Scientist: This site on bacterial thymidine kinase mixes greasy side chains with polar groups and exposed backbone, so a binder must cover the former while replacing the water around the latter.

The target sequence is: MAQLYYKYGTMNSGKSFEIIKVAHNYEEQGKQVLIFSPSFSARDGAELVGSRVGFERAAIPINEDTDLYESVQSYLTLPGTKRINCVLIDEAQFLKKHHILALTRVVDELNIPVMAFGLKNDFQNQLFEGSYNLLVQADKIEEIKTICWNCDRKATMVIRFLDGEPVNTGDQIQIGGNEDYKPVCRRCYYQAFRDVETTTD

The starting minibinder, of 84 residues, is: NAPIFLYSALQYLGLDPRERREILRLLRQGDFEEAAERLREAARARAPESEAARELAEEFERAWRDGGDWTPFSRALHRYLRSQ

The two are predicted to dock like this:
Amino acid sequence: MAQLYYKYGTMNSGKSFEIIKVAHNYEEQGKQVLIFSPSFSARDGAELVGSRVGFERAAIPINEDTDLYESVQSYLTLPGTKRINCVLIDEAQFLKKHHILALTRVVDELNIPVMAFGLKNDFQNQLFEGSYNLLVQADKIEEIKTICWNCDRKATMVIRFLDGEPVNTGDQIQIGGNEDYKPVCRRCYYQAFRDVETTTD
Amino acid sequence: NAPIFLYSALQYLGLDPRERREILRLLRQGDFEEAAERLREAARARAPESEAARELAEEFERAWRDGGDWTPFSRALHRYLRSQ
């Protein structure tokens, strides 16, 4: 029985490793997967937010107007193509609502399991469009756990650093500069932006 | 494999609708050699437009000629789309 899975975690939670491992396990059994990743966050000049999976595996691009149901269905009709046993989505937080709805049709109409991997909340603790729609639509939701950068608690948030300083303003998707992201627990997140005189640990 | 990434190239090279339909017909009939030839020509026609387009054409040719490893092509295709 095919299902839509949403597996979310913070940066460095091992999401890309899990995609590659799942793909490998299917292929060792003579089975085939499709791996997709978004390509529509393009910006001038700098390295763009993109798929780490793409360095290890051939990943099919998704742009803003891609019909994912039509795409999967079309791949199934190509001569010489093995049965598709799973669809893997990297960076799923960047998908639009219509992409997510198309994935539900892949599950429901083509009977192919879909595993969508990505972030949940951004550095301001707002949902990405893809994350919101996956939380609504997924049959199974799993957190990939990692440890807070600053303490031993579970990391559930990220701090964006610009030029070594924590920031909580700016675009959800940022280009250029010395951005860095560190996974943290909620306590450490809010403490990073607090006046030191008000520390409450 | 090859058929998957020939279709991916068809999907994203920005061909006019008539040419897309013809190449799609070739792919569905299993005429991968002819489909690849037409896709190669389309990619090469775009190569002067940008460095990303040039790289895309080169990586398509390499993946098709050498067979088997479409990973560099898929990266070039992502970069090409991001540059649009």

Colleague: All the structures and binding outcomes here are computed predictions, with no assay behind them.

Scientist: Imagine the binder with only the substitution I4L. How would its affinity compare?

Colleague: Predicted affinity is lower, so the start remains the current lead. In helix 1, I4 rests against target L34, I60 and Y75. Leucine loses target I60, suggesting that the position of the branch matters in this hydrophobic patch.

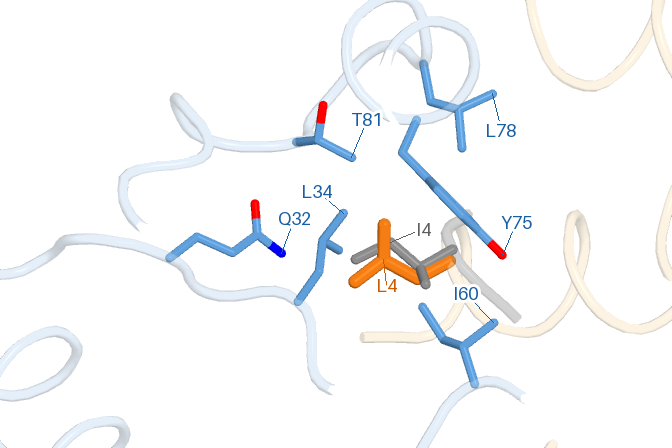
I4L near target L34, I60 and Y75, with the old side chain gray, the new one orange and target residues blue. In every panel, a dashed line is a polar contact in that particular model; the description keeps to bonds found in a majority of the models.

Scientist: What is the expected outcome of H78N?

Colleague: Greatly diminished binding is predicted. In helix 5, H78 hydrogen-bonds to the backbone and side chain of target S37 and lies against target S39, A59 and P61. Asparagine keeps only target S39, probably lacking the ring's reach and breadth.

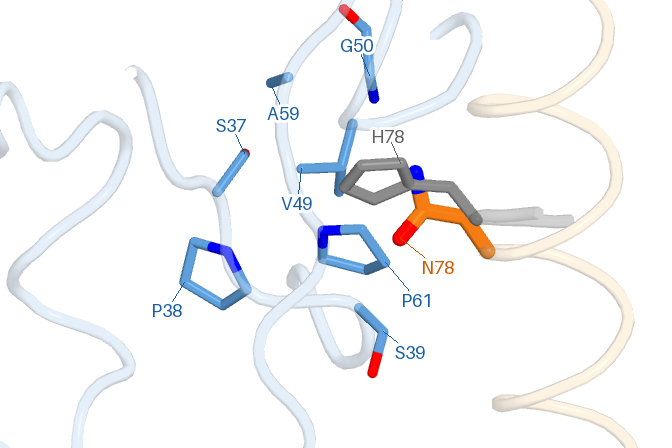
H78N near target S37, S39, A59 and P61.

Scientist: Does T71V impair binding?

Colleague: No, it improves predicted binding and becomes the current lead. T71, in helix 5, touches target R57 and A58 and hydrogen-bonds to the latter's backbone. Valine gives up that bond but adds target F55, so a methyl seems more useful here than a hydroxyl.

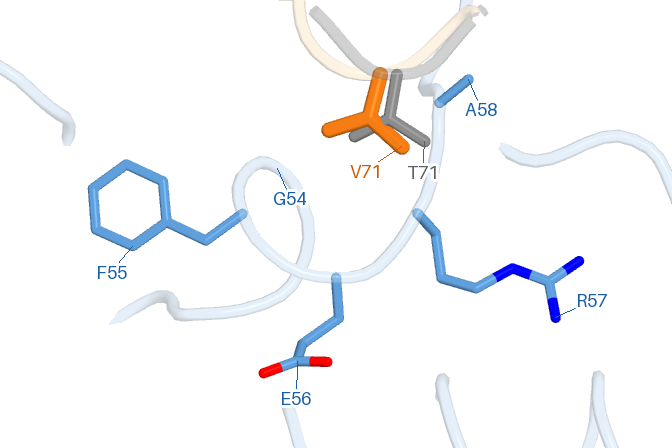
T71V near target F55, R57 and A58.

Scientist: What's Y7L+S8A+Y12H likely to do?

Colleague: It is predicted to enhance binding, and all three join the current lead. L7 loses tyrosine's hydrogen bond to target S74 but still touches target S74 and Y75, adding L78. Position 8, previously marginal, now bonds through its backbone to target Y75. H12 keeps the bond to target P61's backbone and trades one to target T66 for N63.

Elsewhere, binder Q11 switches from target S71 to Y75 and binder R28 meets target T77, while binder P3 eases off target L78 and binder H78 loses its bond to target S37's side chain. No single substitution can take the credit.

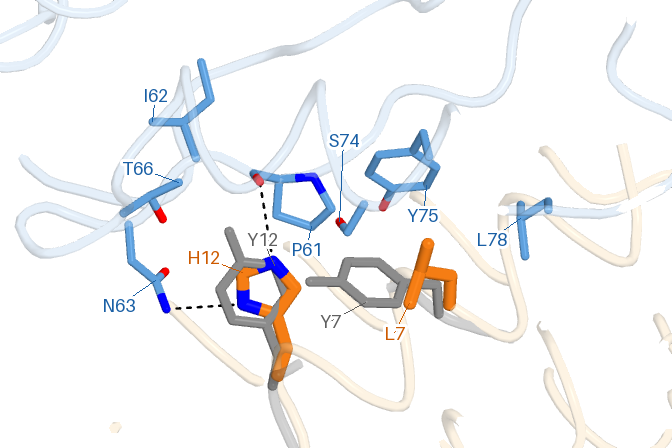
Y12H and Y7L near target P61, N63, T66, S74, Y75 and L78.

Scientist: Rank P3V against the current lead. Which binds more strongly?

Colleague: The lead does, as modelled. Valine presses on target L78, which proline only grazes, but binder Q11 and H12 lose their bonds to target Y75 and N63. Proline's rigidity may help set the start of helix 1.

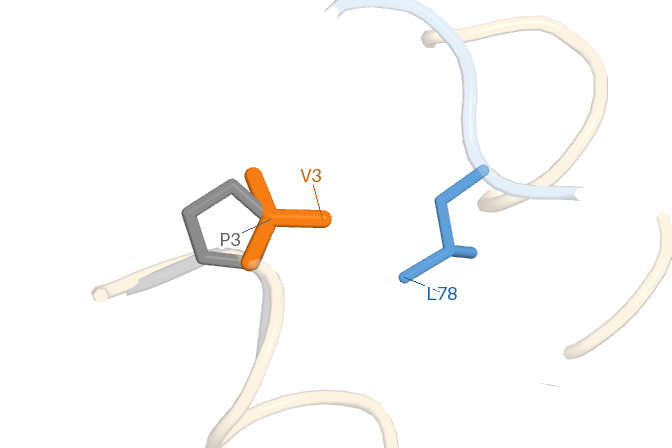
P3V beside target L78.

Scientist: What would you anticipate from L27T?

Colleague: A predicted decline. Either residue, in helix 2, only brushes target L78 and P79, yet binder A8, Q11 and R28 lose contacts with target Y75 and T77. Leucine may support the interface indirectly.

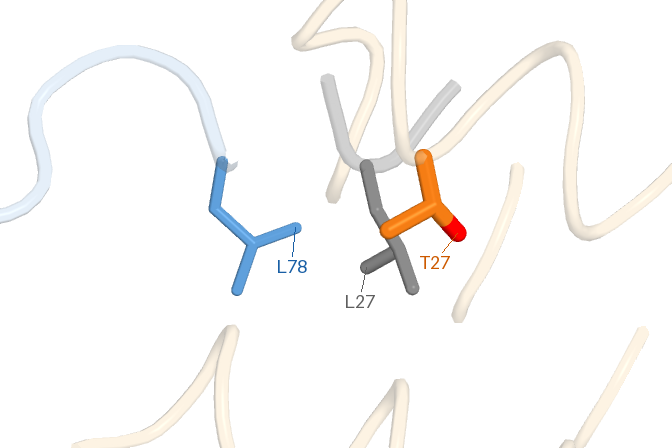
L27T beside target L78.

Scientist: Imagine the lead with L27I+L77F+L81A. How does affinity compare?

Colleague: It is predicted to be much lower. None of these positions keeps a stable contact, whereas binder L77 and L81 previously covered target P61, with the latter also reaching target S39. Hydrogen bonds to target Y75 disappear too. Uncovering the proline plausibly hurts, but the effects cannot be separated.

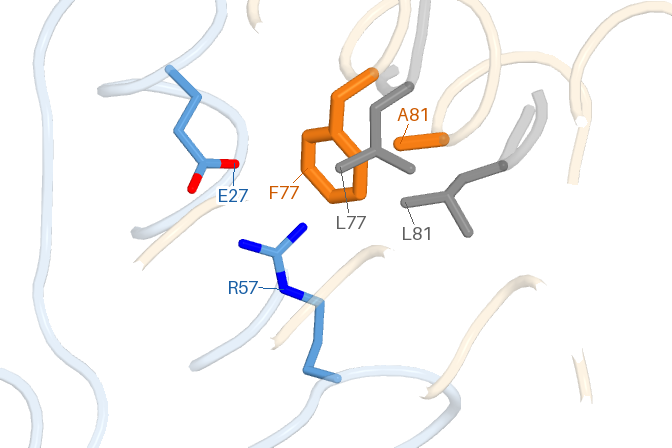
L81A and L77F, with the old binder laid onto the new pose and target E27 and R57 drawn.

Scientist: What outcome is expected for V71D+S74I+H78L?

Colleague: Sharply diminished predicted binding, with no reliable placement of the binder. In the lead, V71 touches target F55, while binder S74 and H78 bond to the backbone of target A59 and S37. Adding charge at the first position and removing polar groups at the others probably mismatches this surface.

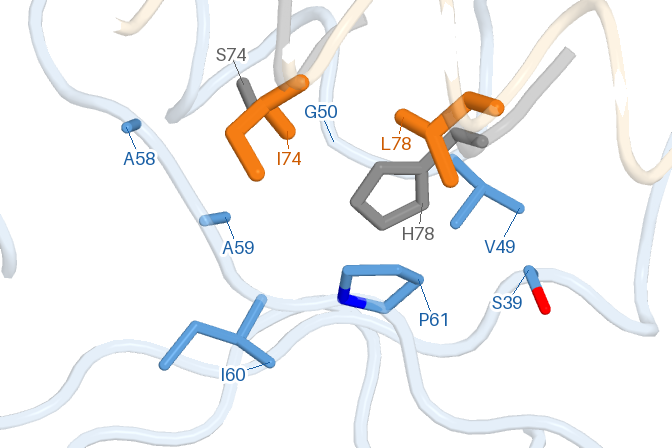
H78L and S74I near target S39, A58, A59 and P61.

Scientist: Does R82M impair binding?

Colleague: Yes, according to the prediction. R82, in helix 5, touches target S39 and forms a salt bridge with target E47. Methionine touches target S39 and A42 but cannot pair charges, which may explain the loss. Binder V71 also leaves target F55.

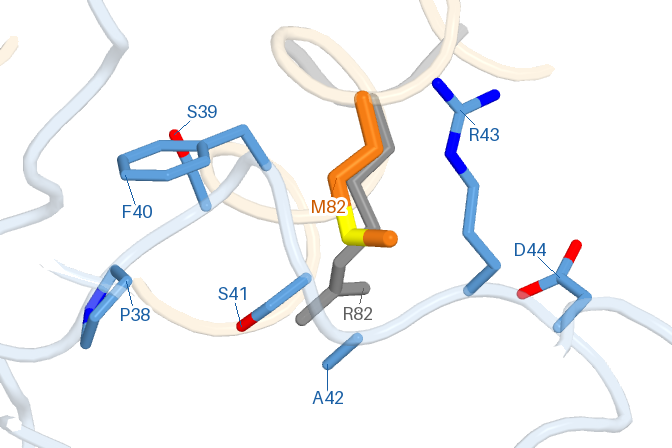
R82M near target S39 and A42.

Scientist: What's H12M+W70L+S74K likely to do?

Colleague: It is predicted to diminish binding severely, leaving no trustworthy bound structure. Methionine cannot reproduce histidine's bonds to target P61 and N63, and lysine may be too long for serine's place against target A58 and A59. Binder W70 hardly meets the target but might support the fold. The blame remains unassigned.

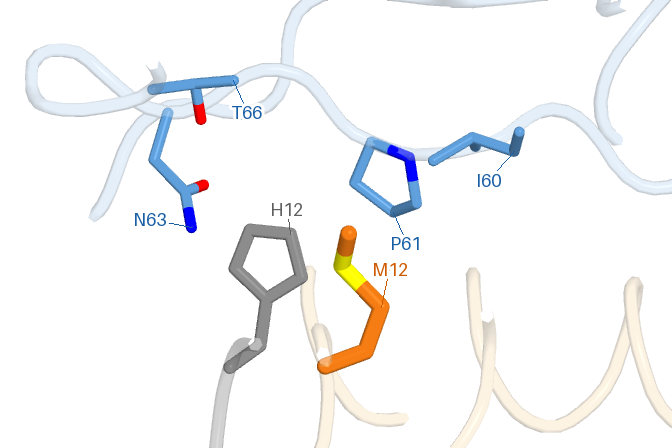
H12M near target I60, P61, N63 and T66.

Scientist: Which binds more strongly, I4M or the current lead?

Colleague: The lead is predicted to be stronger. Like leucine, methionine keeps target L34 and Y75 but misses I60. Neighbouring binder F5 also loses target A59 and I60, again suggesting that isoleucine's shape matters.

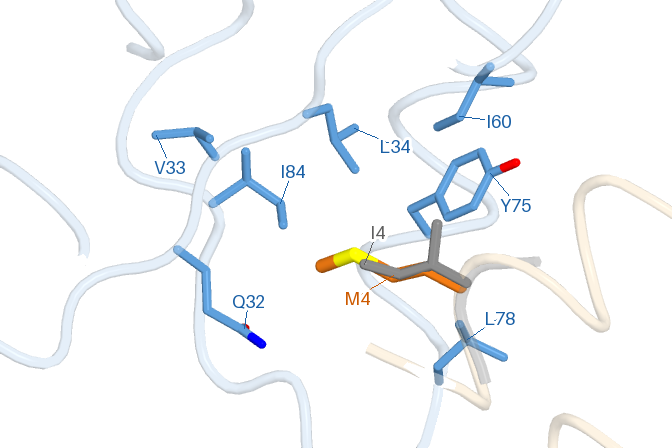
I4M near target L34, I60 and Y75.

Scientist: What would you anticipate from L81V?

Colleague: Essentially no predicted change, so the lead keeps leucine. Valine still reaches target S39 and P61, so a smaller hydrophobic group appears sufficient.

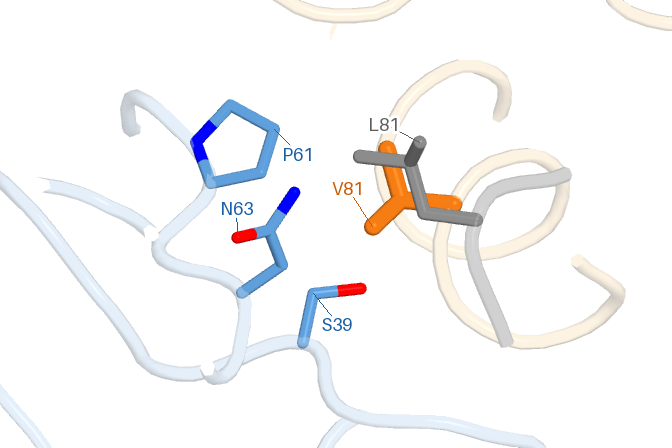
L81V near target S39, P61 and N63.

Scientist: Imagine a variant differing only by H12Y. How does it compare?

Colleague: Predicted affinity is comparable, and histidine stays. Both rings lie against target P61 and bond to its backbone, while tyrosine bonds to target T66 instead of N63. Binder A8 and Q11 lose their bonds to target Y75 without a net cost. This reversal suggests that the earlier gain owes more to Y7L, S8A or both.

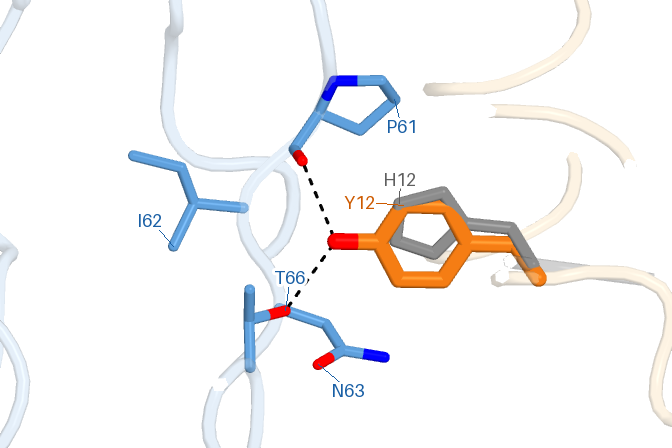
H12Y near target P61, N63 and T66.

Scientist: What is the expected outcome of P3F?

Colleague: Much weaker binding is predicted. Phenylalanine, like proline, only skims target L78, while binder Q11, H12 and R28 lose contacts with target Y75, N63 and T77. As with valine, losing proline's backbone constraint may be the problem.

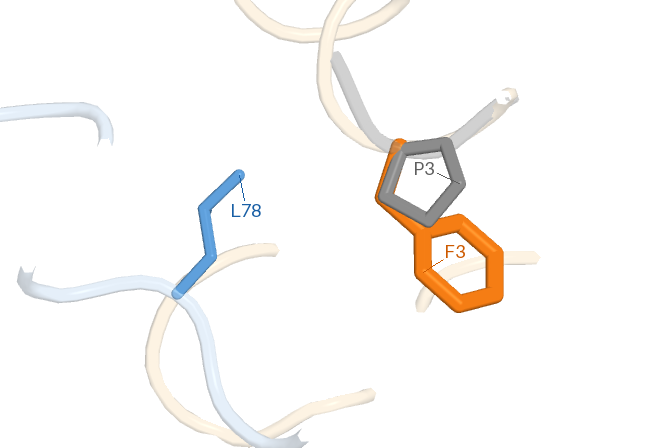
P3F beside target L78.

Scientist: Does R82I impair binding?

Colleague: Yes, modelled binding is impaired. Isoleucine finds target L48 but gives up target S39 and the salt bridge to E47. Together with methionine, this suggests that hydrophobic contact does not repay the lost charge.

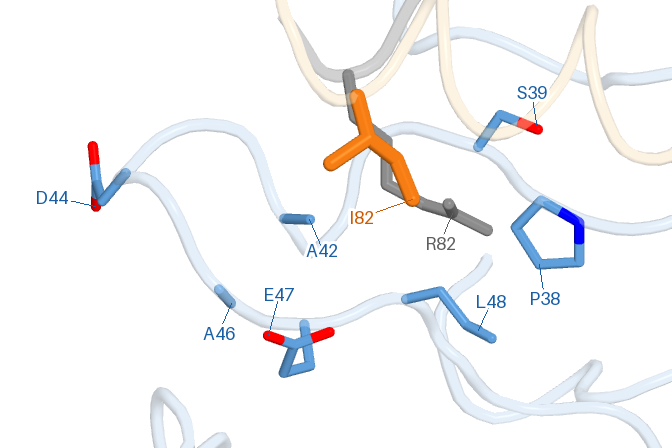
R82I near target S39, E47 and L48.

Scientist: What's L77V likely to do?

Colleague: It is predicted to diminish binding greatly. Both residues touch target P61, so that contact alone does not explain the drop. Binder F5 loses target A59, and binder A8 and Q11 lose contacts with target Y75, hinting that leucine's length helps position helix 1.

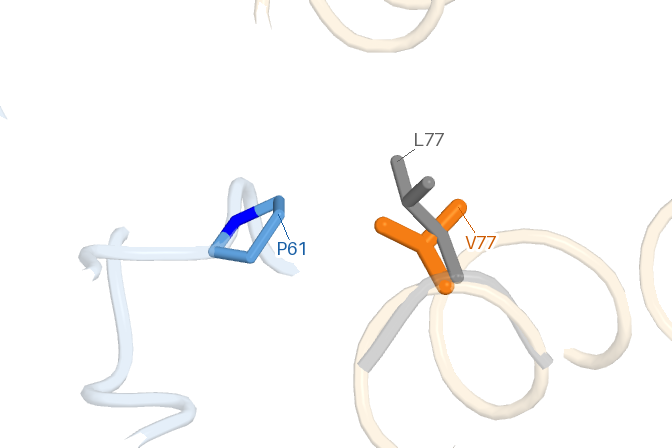
L77V beside target P61.

Scientist: How does L27V+R28A+R82V rank against the current lead?

Colleague: The lead is predicted to bind far more strongly. Position 27 loses its faint contacts, A28 no longer reaches target T77, and V82 forfeits the salt bridge, merely brushing target S39 and A46. Any of these shorter side chains could contribute.

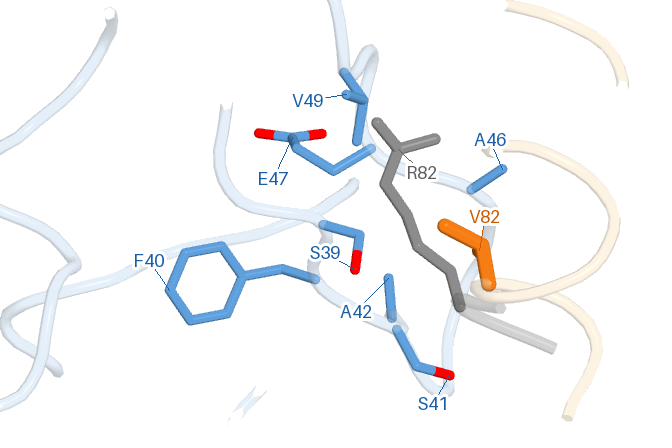
R82V near target S39, A46 and E47.

Scientist: Which design comes out best overall?

Colleague: The one carrying Y7L+S8A+Y12H+T71V, which is predicted to bind far better than the start, with a confidently modelled interface.

Its sequence is: NAPIFLLAALQHLGLDPRERREILRLLRQGDFEEAAERLREAARARAPESEAARELAEEFERAWRDGGDWVPFSRALHRYLRSQ

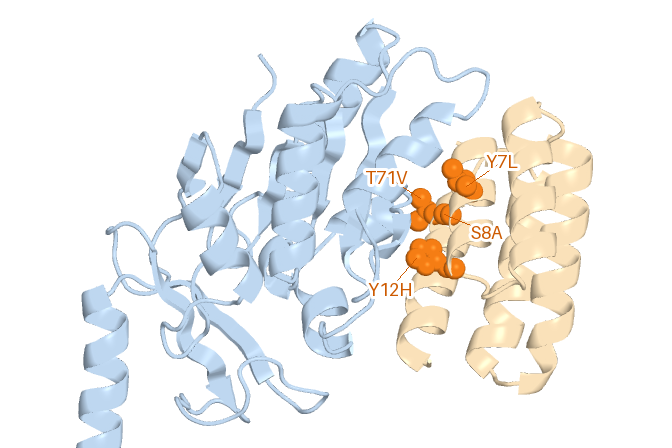
The final complex, with the target pale blue, the binder pale orange and side chains differing from the start as orange spheres.

Scientist: So what does this target want from a binder?

Colleague: The predictions favor an interface carried by helices 1 and 5. On helix 1, they favor isoleucine at 4 against target L34, I60 and Y75, the pair L7 and A8 near target Y75, and a hydrogen-bonding ring, histidine or tyrosine, at 12 beside target P61. Binder F5, F32 and R75 also make contacts, though no variant tests them.

On helix 5, they favor valine at 71 near target F55, leucine at 77, histidine at 78 for target S37's backbone, leucine or valine at 81, and arginine at 82 for target E47. A small polar serine at 74 seems suited to target A59's backbone, although it changes only alongside other substitutions.

They disfavor replacing binder P3 or L27, despite their scant contact with the target, exchanging the charge at 82 for a hydrophobic group, and treating similar hydrophobic residues as interchangeable at 4 or 77.